Biochemist: The target is an exonuclease domain-containing protein from Uliginosibacterium: MLQPPPIIDVEASGFGRGSYPIEVGCVLPDGRTYCALIQPIAEWQHWDLSAEAVHGISREALREHGLPPLSVAIRLNTLLKGLTVYTDAWGHDYVWLAALHEAAGVPPAYHLEQLSRITPQIEARQWLEVRDDVERSLQVQRHRASADARVLQMTWMCVMGSAGLSNEG

The starting design is a 64-residue minibinder: MSLLEKLEALARRRYPKADPDNLEAFIEWARVAFPDDEDNPEDTIKYFLRQAKIFFAMFPGGSR

Modelled complex:
């Protein structure tokens, strides 16, 4: 039986030194999702306007709707406790999740791995074509972190199914 | 030797048992985070080492 991998995705204030997470989203193996904006702590001052143009999240939205880092970290730990959770943005999501948990003062209760570790050998073009098809079929209206995580999960499932592979673990 | 190459060597010395894939991911982040034009290398080294400590505490790897 093929089980969908849990996946996490992170949006940030931008790239580079001083960047911090502003939104986290995940999808569980059963397909449930969680998404939260993260209220910046006082030390988090970085802001990249070109990144804002892409993710569409204003500082005002973070102030009004963001949850404290502790609240988000606890929720992630509750949902993901003991799981190995996968990410497509190797390096960046790891560092931004580390920043979240440091700000929250609680360590992660889950493990993080690169999605490529469980993805079969296929051409990057083939992966991207399947991902584009999945995005269209799911009718993703905006690229929020949980929607991106769901697209990745479904892309993985499609690639494994069409290759005749199964996650027999 | 470039600053990034020196930083990579420091991380390898400090975390000799880190999963090589996790180390590579961290260094790829560092390439974006620390552009070639570094005006304050001592401050950059301190920031890098702080981030490495957090990263490898949370994602040590090496279970394989």
């Amino acid at each position: 039986m093929l089980q969908p991998p849990p996946i996490i995705d992170v949006e940030a204030s931008g790239f580079g030194r001083g960047s911090y997470p502003i939104e986290v989203g995940c999808v569980l193996p059963d397909g449930r999702t969680y998404c939260a904006l993260i209220q910046p702590i006082a030390e988090w001052q970085h802001w990249d306007l070109s990144a804002e143009a892409v993710h569409g999240i204003s500082r005002e939205a973070l102030r009004e709707h963001g949850l404290p880092p502790l609240s988000v970290a606890i929720r992630l730990n509750t949902l993901l406790k003991g799981l190995t959770v996968y990410t497509d943005a190797w390096g960046h999501d790891y560092v931004w999740l580390a920043a979240l948990h440091e700000a929250a003062g609680v360590p992660p209760a889950y493990h993080l791995e690169q999605l490529s570790r469980i993805t079969p050998q296929i051409e990057a073009r083939q992966w991207l074509e399947v991902r584009d098809d999945v995005e269209r079929s799911l009718q993703v209206q905006r690229h929020r972190a949980s929607a991106d995580a769901r697209v990745l999960q479904m892309t993985w499932m499609c690639v494994m199914g069409s290759a005749g592979l199964s996650n027999e673990g | 030797m470039s600053l990034l190459e020196k930083l990579e060597a420091l991380a390898r010395r400090r975390y000799p048992k880190a999963d090589p894939d996790n180390l590579e991911a961290f260094i790829e982040w560092a390439r974006v985070a620390f552009p070639d034009d570094e005006d304050n290398p001592e401050d950059t080294i301190k920031y890098f080492l702080r981030q490495a400590k957090i990263f490898f505490a949370m994602f040590p790897g090496g279970s394989r």

How does it sit?

Structural biologist: Every structure and outcome here is a computational prediction, and none is a measurement. The binder leads with helices 2 and 3. Its F26, W29, I54, F55, M58 and F59 cover a largely hydrophobic patch around target Y94, V95 and A98. At the edges, binder D19 and D21 form salt bridges with target R117, and binder D43 with target R17.

Biochemist: What happens in the first round, with F26->M in helix 2 and I54->Y in helix 3?

Structural biologist: The pair scores below the starting design, which remains the baseline. Originally F26 rests against target V95, and I54 against target A98 and E102. The variant has no reliable placement, so I can only speculate that a lost ring or an oversized tyrosine spoils the fit.

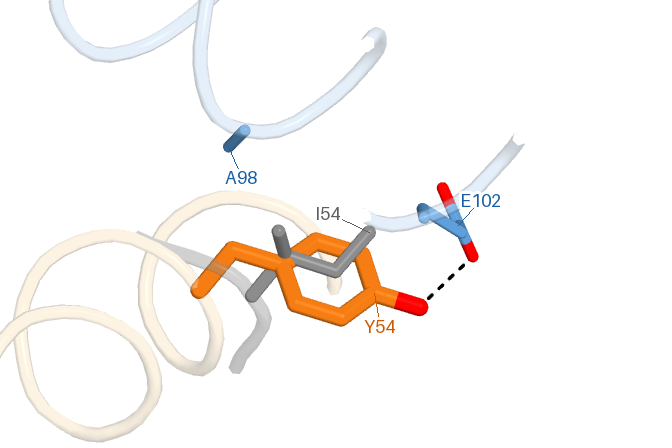
Binder I54->Y near target A98 and E102, with the old side chain gray, the new one orange and target residues blue. Each close-up shows one of several predicted models, with close polar atoms joined by dashes; the description keeps to bonds found in a majority of the models.

Biochemist: Next are D21->E in helix 2 and M58->F in helix 3.

Structural biologist: Together they are expected to enhance affinity, and both enter the baseline. E21 keeps the salt bridge to target R117 and adds a backbone hydrogen bond with target Q114. F58 retains methionine's contacts with target A98, H101 and P108 and extends to E102 and P107. A broad, rigid ring plausibly covers this surface better, though either mutation could be responsible.

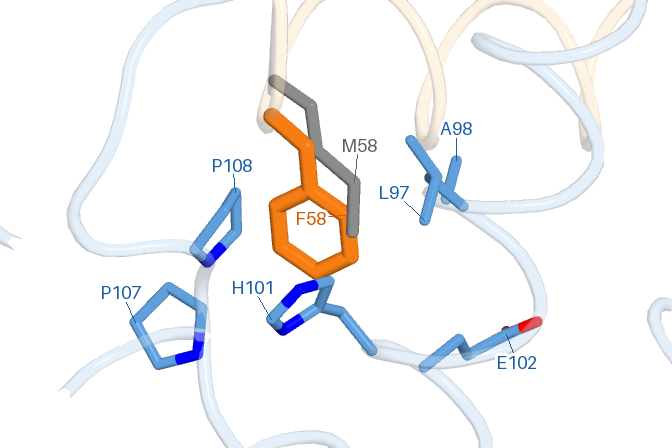
Binder M58->F among target L97, A98, H101, E102, P107 and P108.

Biochemist: And A33->E, at the end of helix 2, with F55->Y in helix 3?

Structural biologist: That is predicted to be strongly deleterious, so the baseline stands. In it, A33 touches target G16, and F55 lies against target Y94 and V95. Both mutations add polar groups at the interface, but the variant's position is too uncertain to blame either.

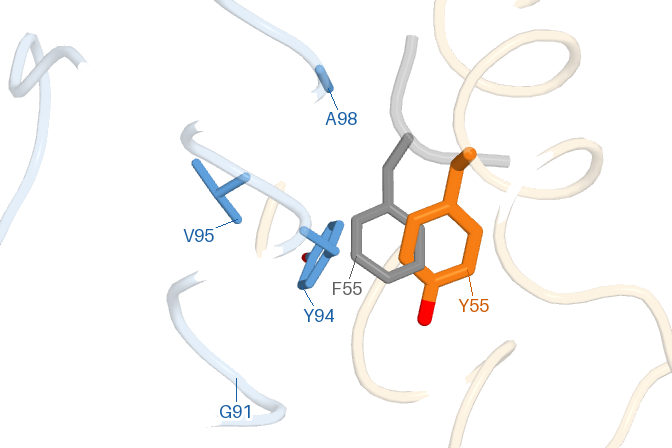
Binder F55->Y beside target G91, Y94, V95 and A98.

Biochemist: What about V32->E in helix 2 plus Q51->I in helix 3?

Structural biologist: This scores far above the baseline and replaces it. E32 trades valine's packing against target F15 and H92 for a hydrogen bond to H92. Where Q51 only grazed target V95, I51 settles against target A98, A99 and E102, and small alanines plausibly welcome a branched hydrocarbon. The binder also shifts, bringing its F58 onto target L97 and giving up the bond to target Q114, so the gain may reflect the whole rearrangement.

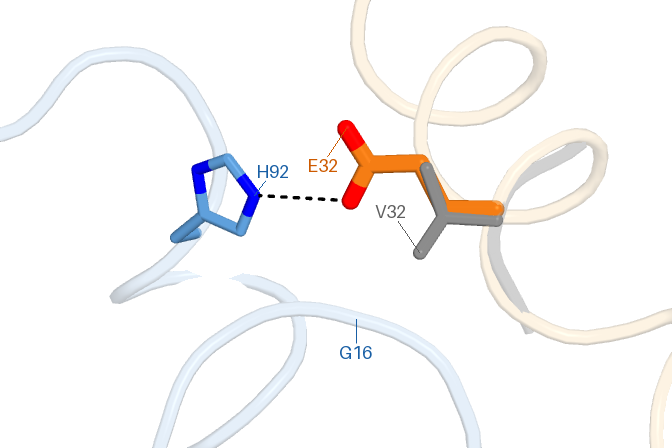
Binder V32->E near target G16 and H92, with the old binder laid onto the new pose.

Biochemist: How do A33->S and I54->V fare?

Structural biologist: They are predicted to be roughly neutral, and neither is kept. S33, like alanine, only skims the target loop around R17. The shorter V54 loses target H101 but still meets A98, E102 and P108, so the extra carbon seems dispensable.

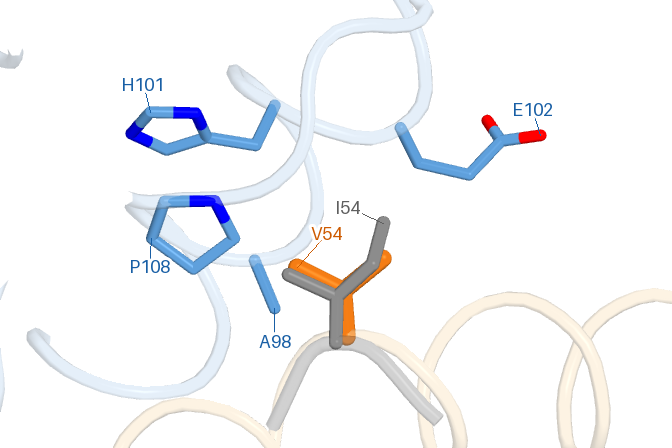
Binder I54->V near target A98, H101, E102 and P108.

Biochemist: Suppose I54->V comes with N22->K in helix 2.

Structural biologist: That combination is predicted to be beneficial and becomes the baseline. N22 hardly reached target Y94, whereas K22 lies along it and forms a salt bridge with target E113, despite the like charge of target R117 nearby. V54 behaves as before, and binder A57 gains target P108. Since valine made little difference alongside S33, I infer that lysine is the likelier contributor.

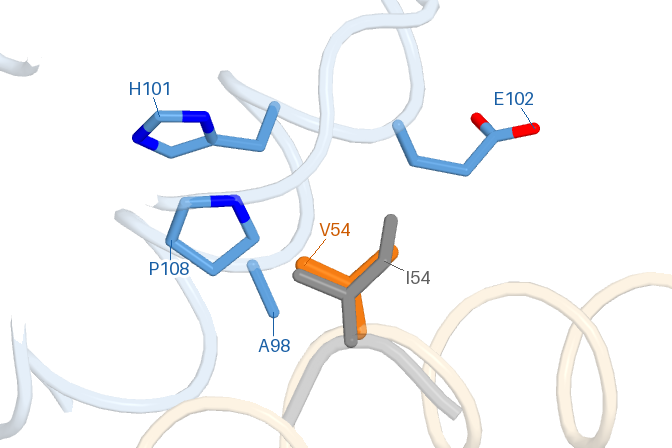
Binder I54->V, from the variant with N22->K, beside target A98, H101, E102 and P108.

Biochemist: Now two loop mutations, E38->Y and F59->P?

Structural biologist: They are expected to reduce affinity sharply and are dropped. Y38 still touches target R17 but cannot replace glutamate's salt bridge. P59 leaves target Y94 and L112 for A109, Y110 and a backbone hydrogen bond with H111. Binder K22 also loses target E113. The new contacts apparently cannot make up for the lost charge pairing and aromatic packing.

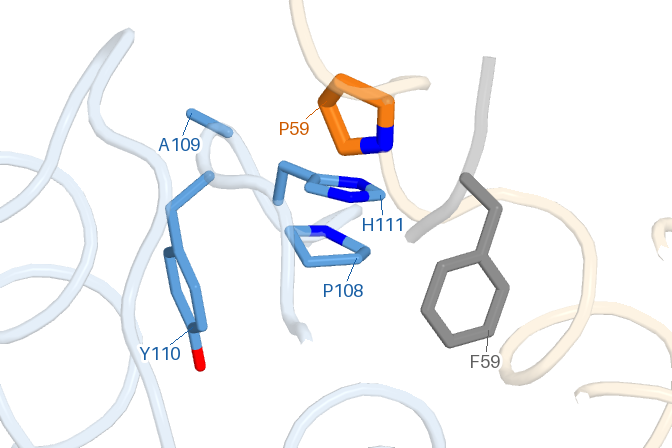
Binder F59->P near target P108, A109, Y110 and H111, with the old binder laid onto the new pose.

Biochemist: What of P35->G, in the loop after helix 2, with F58->L?

Structural biologist: The variant scores below the baseline, which stays. By now F58 nestles among target L97, A98, H101, P108, Y110 and L112, with a backbone-to-backbone hydrogen bond to L112. Leucine keeps that bond but loses L97 and H101, suggesting that it underfills the site. G35 gives up proline's faint contact with target R17 and may loosen the loop too.

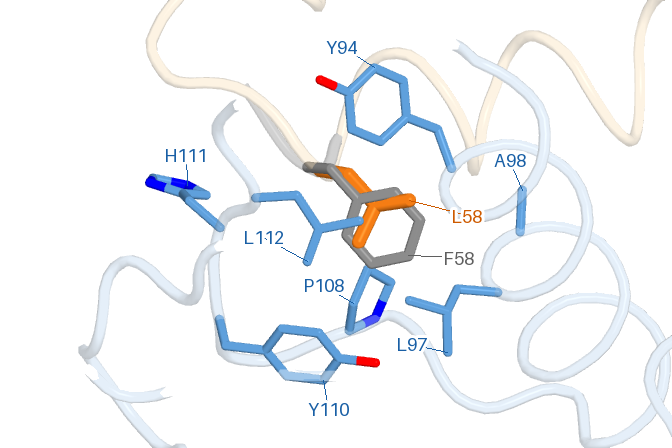
Binder F58->L near target L97, A98, P108, Y110 and L112.

Biochemist: And the neighbors E32->Y and A33->L?

Structural biologist: They score about level with the baseline and are not retained. Y32 exchanges the hydrogen bond to target H92 for packing against F15 and G16 and backbone bonds with G18 and S19. L33 moves from the edge of that target loop to V95 and A99. Binder E38 loses its salt bridge with target R17, so gains and losses may cancel.

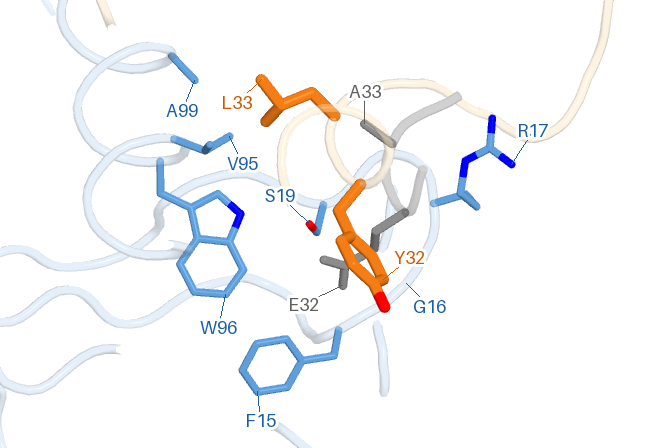
Binder E32->Y and A33->L near target F15, G16, S19, V95 and A99, with the old binder laid onto the new pose.

Biochemist: What does K22->I with F58->S do?

Structural biologist: The predicted effect is severely deleterious, leaving the baseline in place. No dependable pose emerges. Chemically, isoleucine cannot pair with target E113 as lysine does, and serine is too small and polar to replace the ring beside target L97 and L112. Either loss might matter.

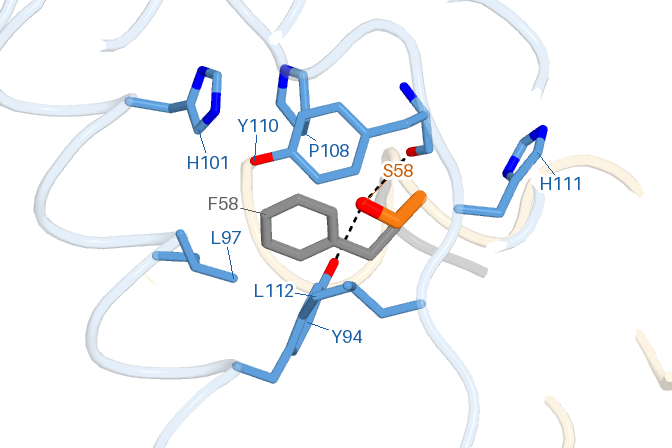
Binder F58->S near target L97, H101, P108, Y110 and L112.

Biochemist: Then take E21->S, V54->I and F58->A together.

Structural biologist: The trio scores far below the baseline and is discarded. S21 reduces the salt bridge with target R117 to a hydrogen bond, and I54 lacks valine's contact with target P108. A58 keeps only target A98, while binder I51 loses its packing against target A98, A99 and E102. Earlier baselines tolerated I54, so I suspect the missing ring, perhaps with the missing charge.

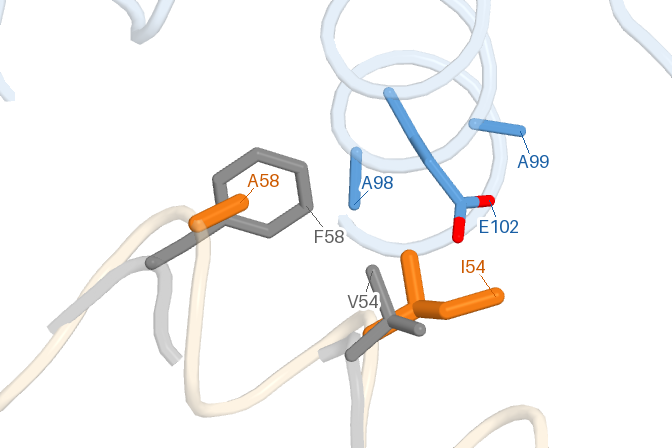
Binder F58->A and V54->I near target A98, A99 and E102, with the old binder laid onto the new pose.

Biochemist: How about R50->V, F55->M and F58->R, all in helix 3?

Structural biologist: Affinity is expected to fall steeply, so none is carried forward. The model cannot place this variant with confidence. Valine cannot make R50's salt bridge with target E102, methionine removes the ring beside target Y94 and V95, and R58 brings charge to a mostly hydrophobic site. Their effects cannot be separated.

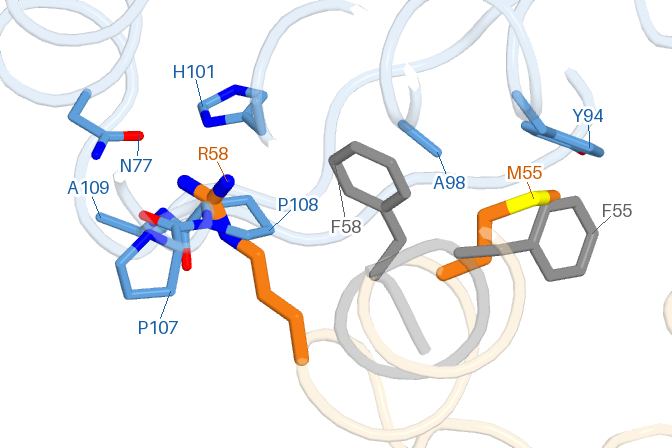
Binder F58->R and F55->M near target Y94, A98, H101 and P108, with the variant laid onto the earlier design's pose.

Biochemist: What comes of D19->E in the loop before helix 2, A33->E, and T44->S in helix 3?

Structural biologist: This set scores above the baseline, and all three are adopted. E19 preserves the salt bridge to target R117, though it approaches the like-charged target E113. Where alanine only brushed the target loop, E33 makes a backbone hydrogen bond with R17 and bonds to the backbone of G18. Binder P35 now leans on target R17, while E32 loses target H92. Position 44 has no lasting contact before or after. Better anchoring of that loop could explain the gain, and A33->E evidently can be accommodated in this setting.

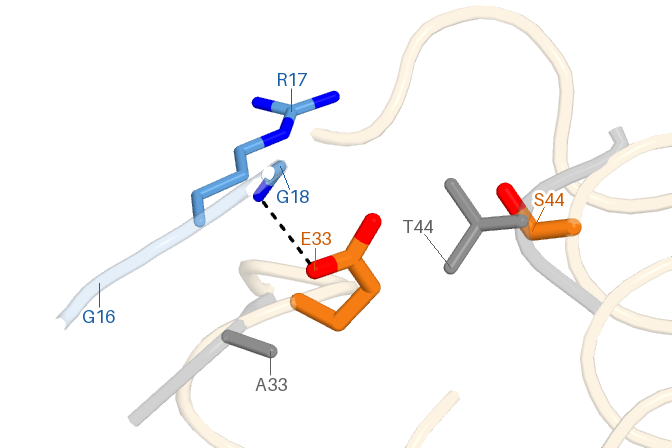
Binder A33->E and T44->S, shown with target G16, R17 and G18.

Biochemist: And K6->R in helix 1 with K46->A in helix 3?

Structural biologist: The prediction is essentially neutral, and the baseline holds. Neither position engages the target consistently with either side chain, which fits that result.

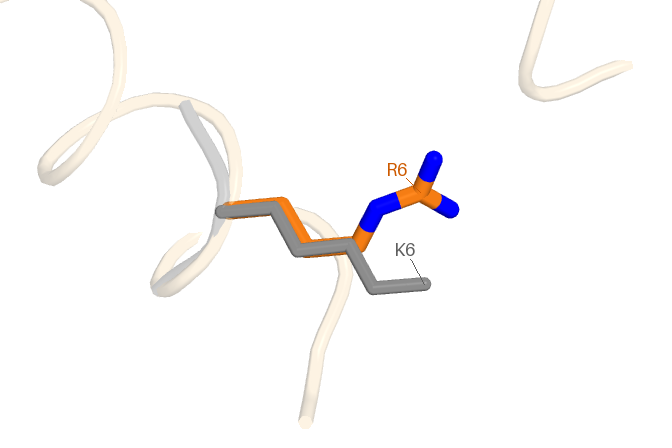
Binder K6->R, with no target residue close enough to be drawn.

Biochemist: What about P35->A with F55->Y?

Structural biologist: They are expected to leave affinity about unchanged and are not adopted. A35 loses proline's contact with target R17, whose salt bridge passes from binder E38 to D37. Y55 meets target Y94 and V95 just as phenylalanine does. Both mutations from the third round therefore look tolerable separately on this later scaffold, and the contacts leave that earlier drop unexplained.

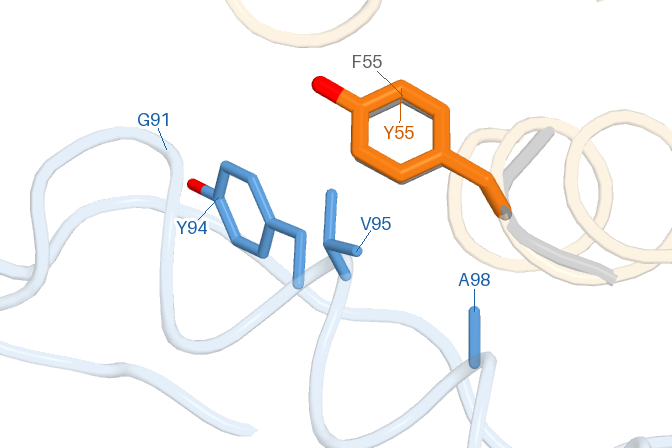
Binder F55->Y, from the variant with P35->A, near target G91, Y94, V95 and A98.

Biochemist: And A25->L in helix 2 with R50->P?

Structural biologist: These are predicted to be highly deleterious, so the baseline is unchanged. A25 only skims target W90 and G91, while L25 reaches target Y94. P50 still touches target E102 but forfeits arginine's salt bridge. Proline may also distort helix 3, although leucine's part cannot be ruled out.

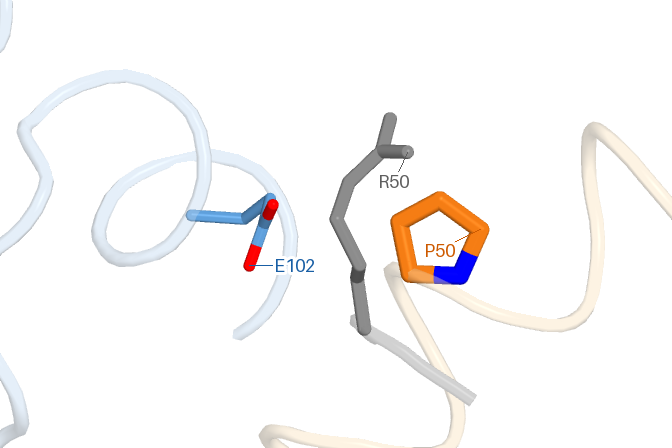
Binder R50->P beside target E102.

Biochemist: Which design is best overall?

Structural biologist: The one from round 13, carrying D19->E, D21->E, N22->K, V32->E, A33->E, T44->S, Q51->I, I54->V and M58->F. It scores far above the start, with a confidently predicted interface. Its sequence is: MSLLEKLEALARRRYPKAEPEKLEAFIEWAREEFPDDEDNPEDSIKYFLRIAKVFFAFFPGGSR

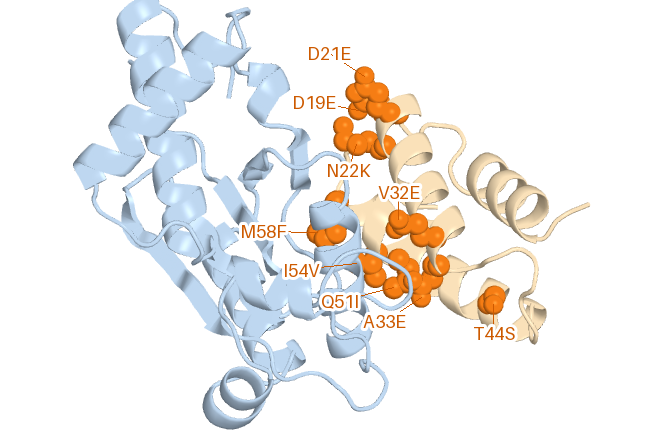
The whole final complex, with the target pale blue, the binder pale orange and side chains that differ from the start as orange spheres.

Biochemist: So what does this target want from a binder?

Structural biologist: The predictions favor a hydrophobic center with matched charges around it, though mutations always came in groups, so individual preferences are inferred. Binder F58 looks central, spanning target L97, H101, P108, Y110 and L112. Branched I51 and V54 suit the surface around target A98. Binder W29, F59 and either phenylalanine or tyrosine at 55 cover target Y94 and V95.

At the rim, the models favor acids at binder 19 and 21 for target R117, lysine at 22 for target E113, and arginine at 50 for target E102. The target's R17 loop suits binder E33 and a nearby acid such as E38. They disfavor variants that shrink or charge position 58, put tyrosine at 54, introduce proline at 50 or 59, or give up rim salt bridges with nothing to replace them.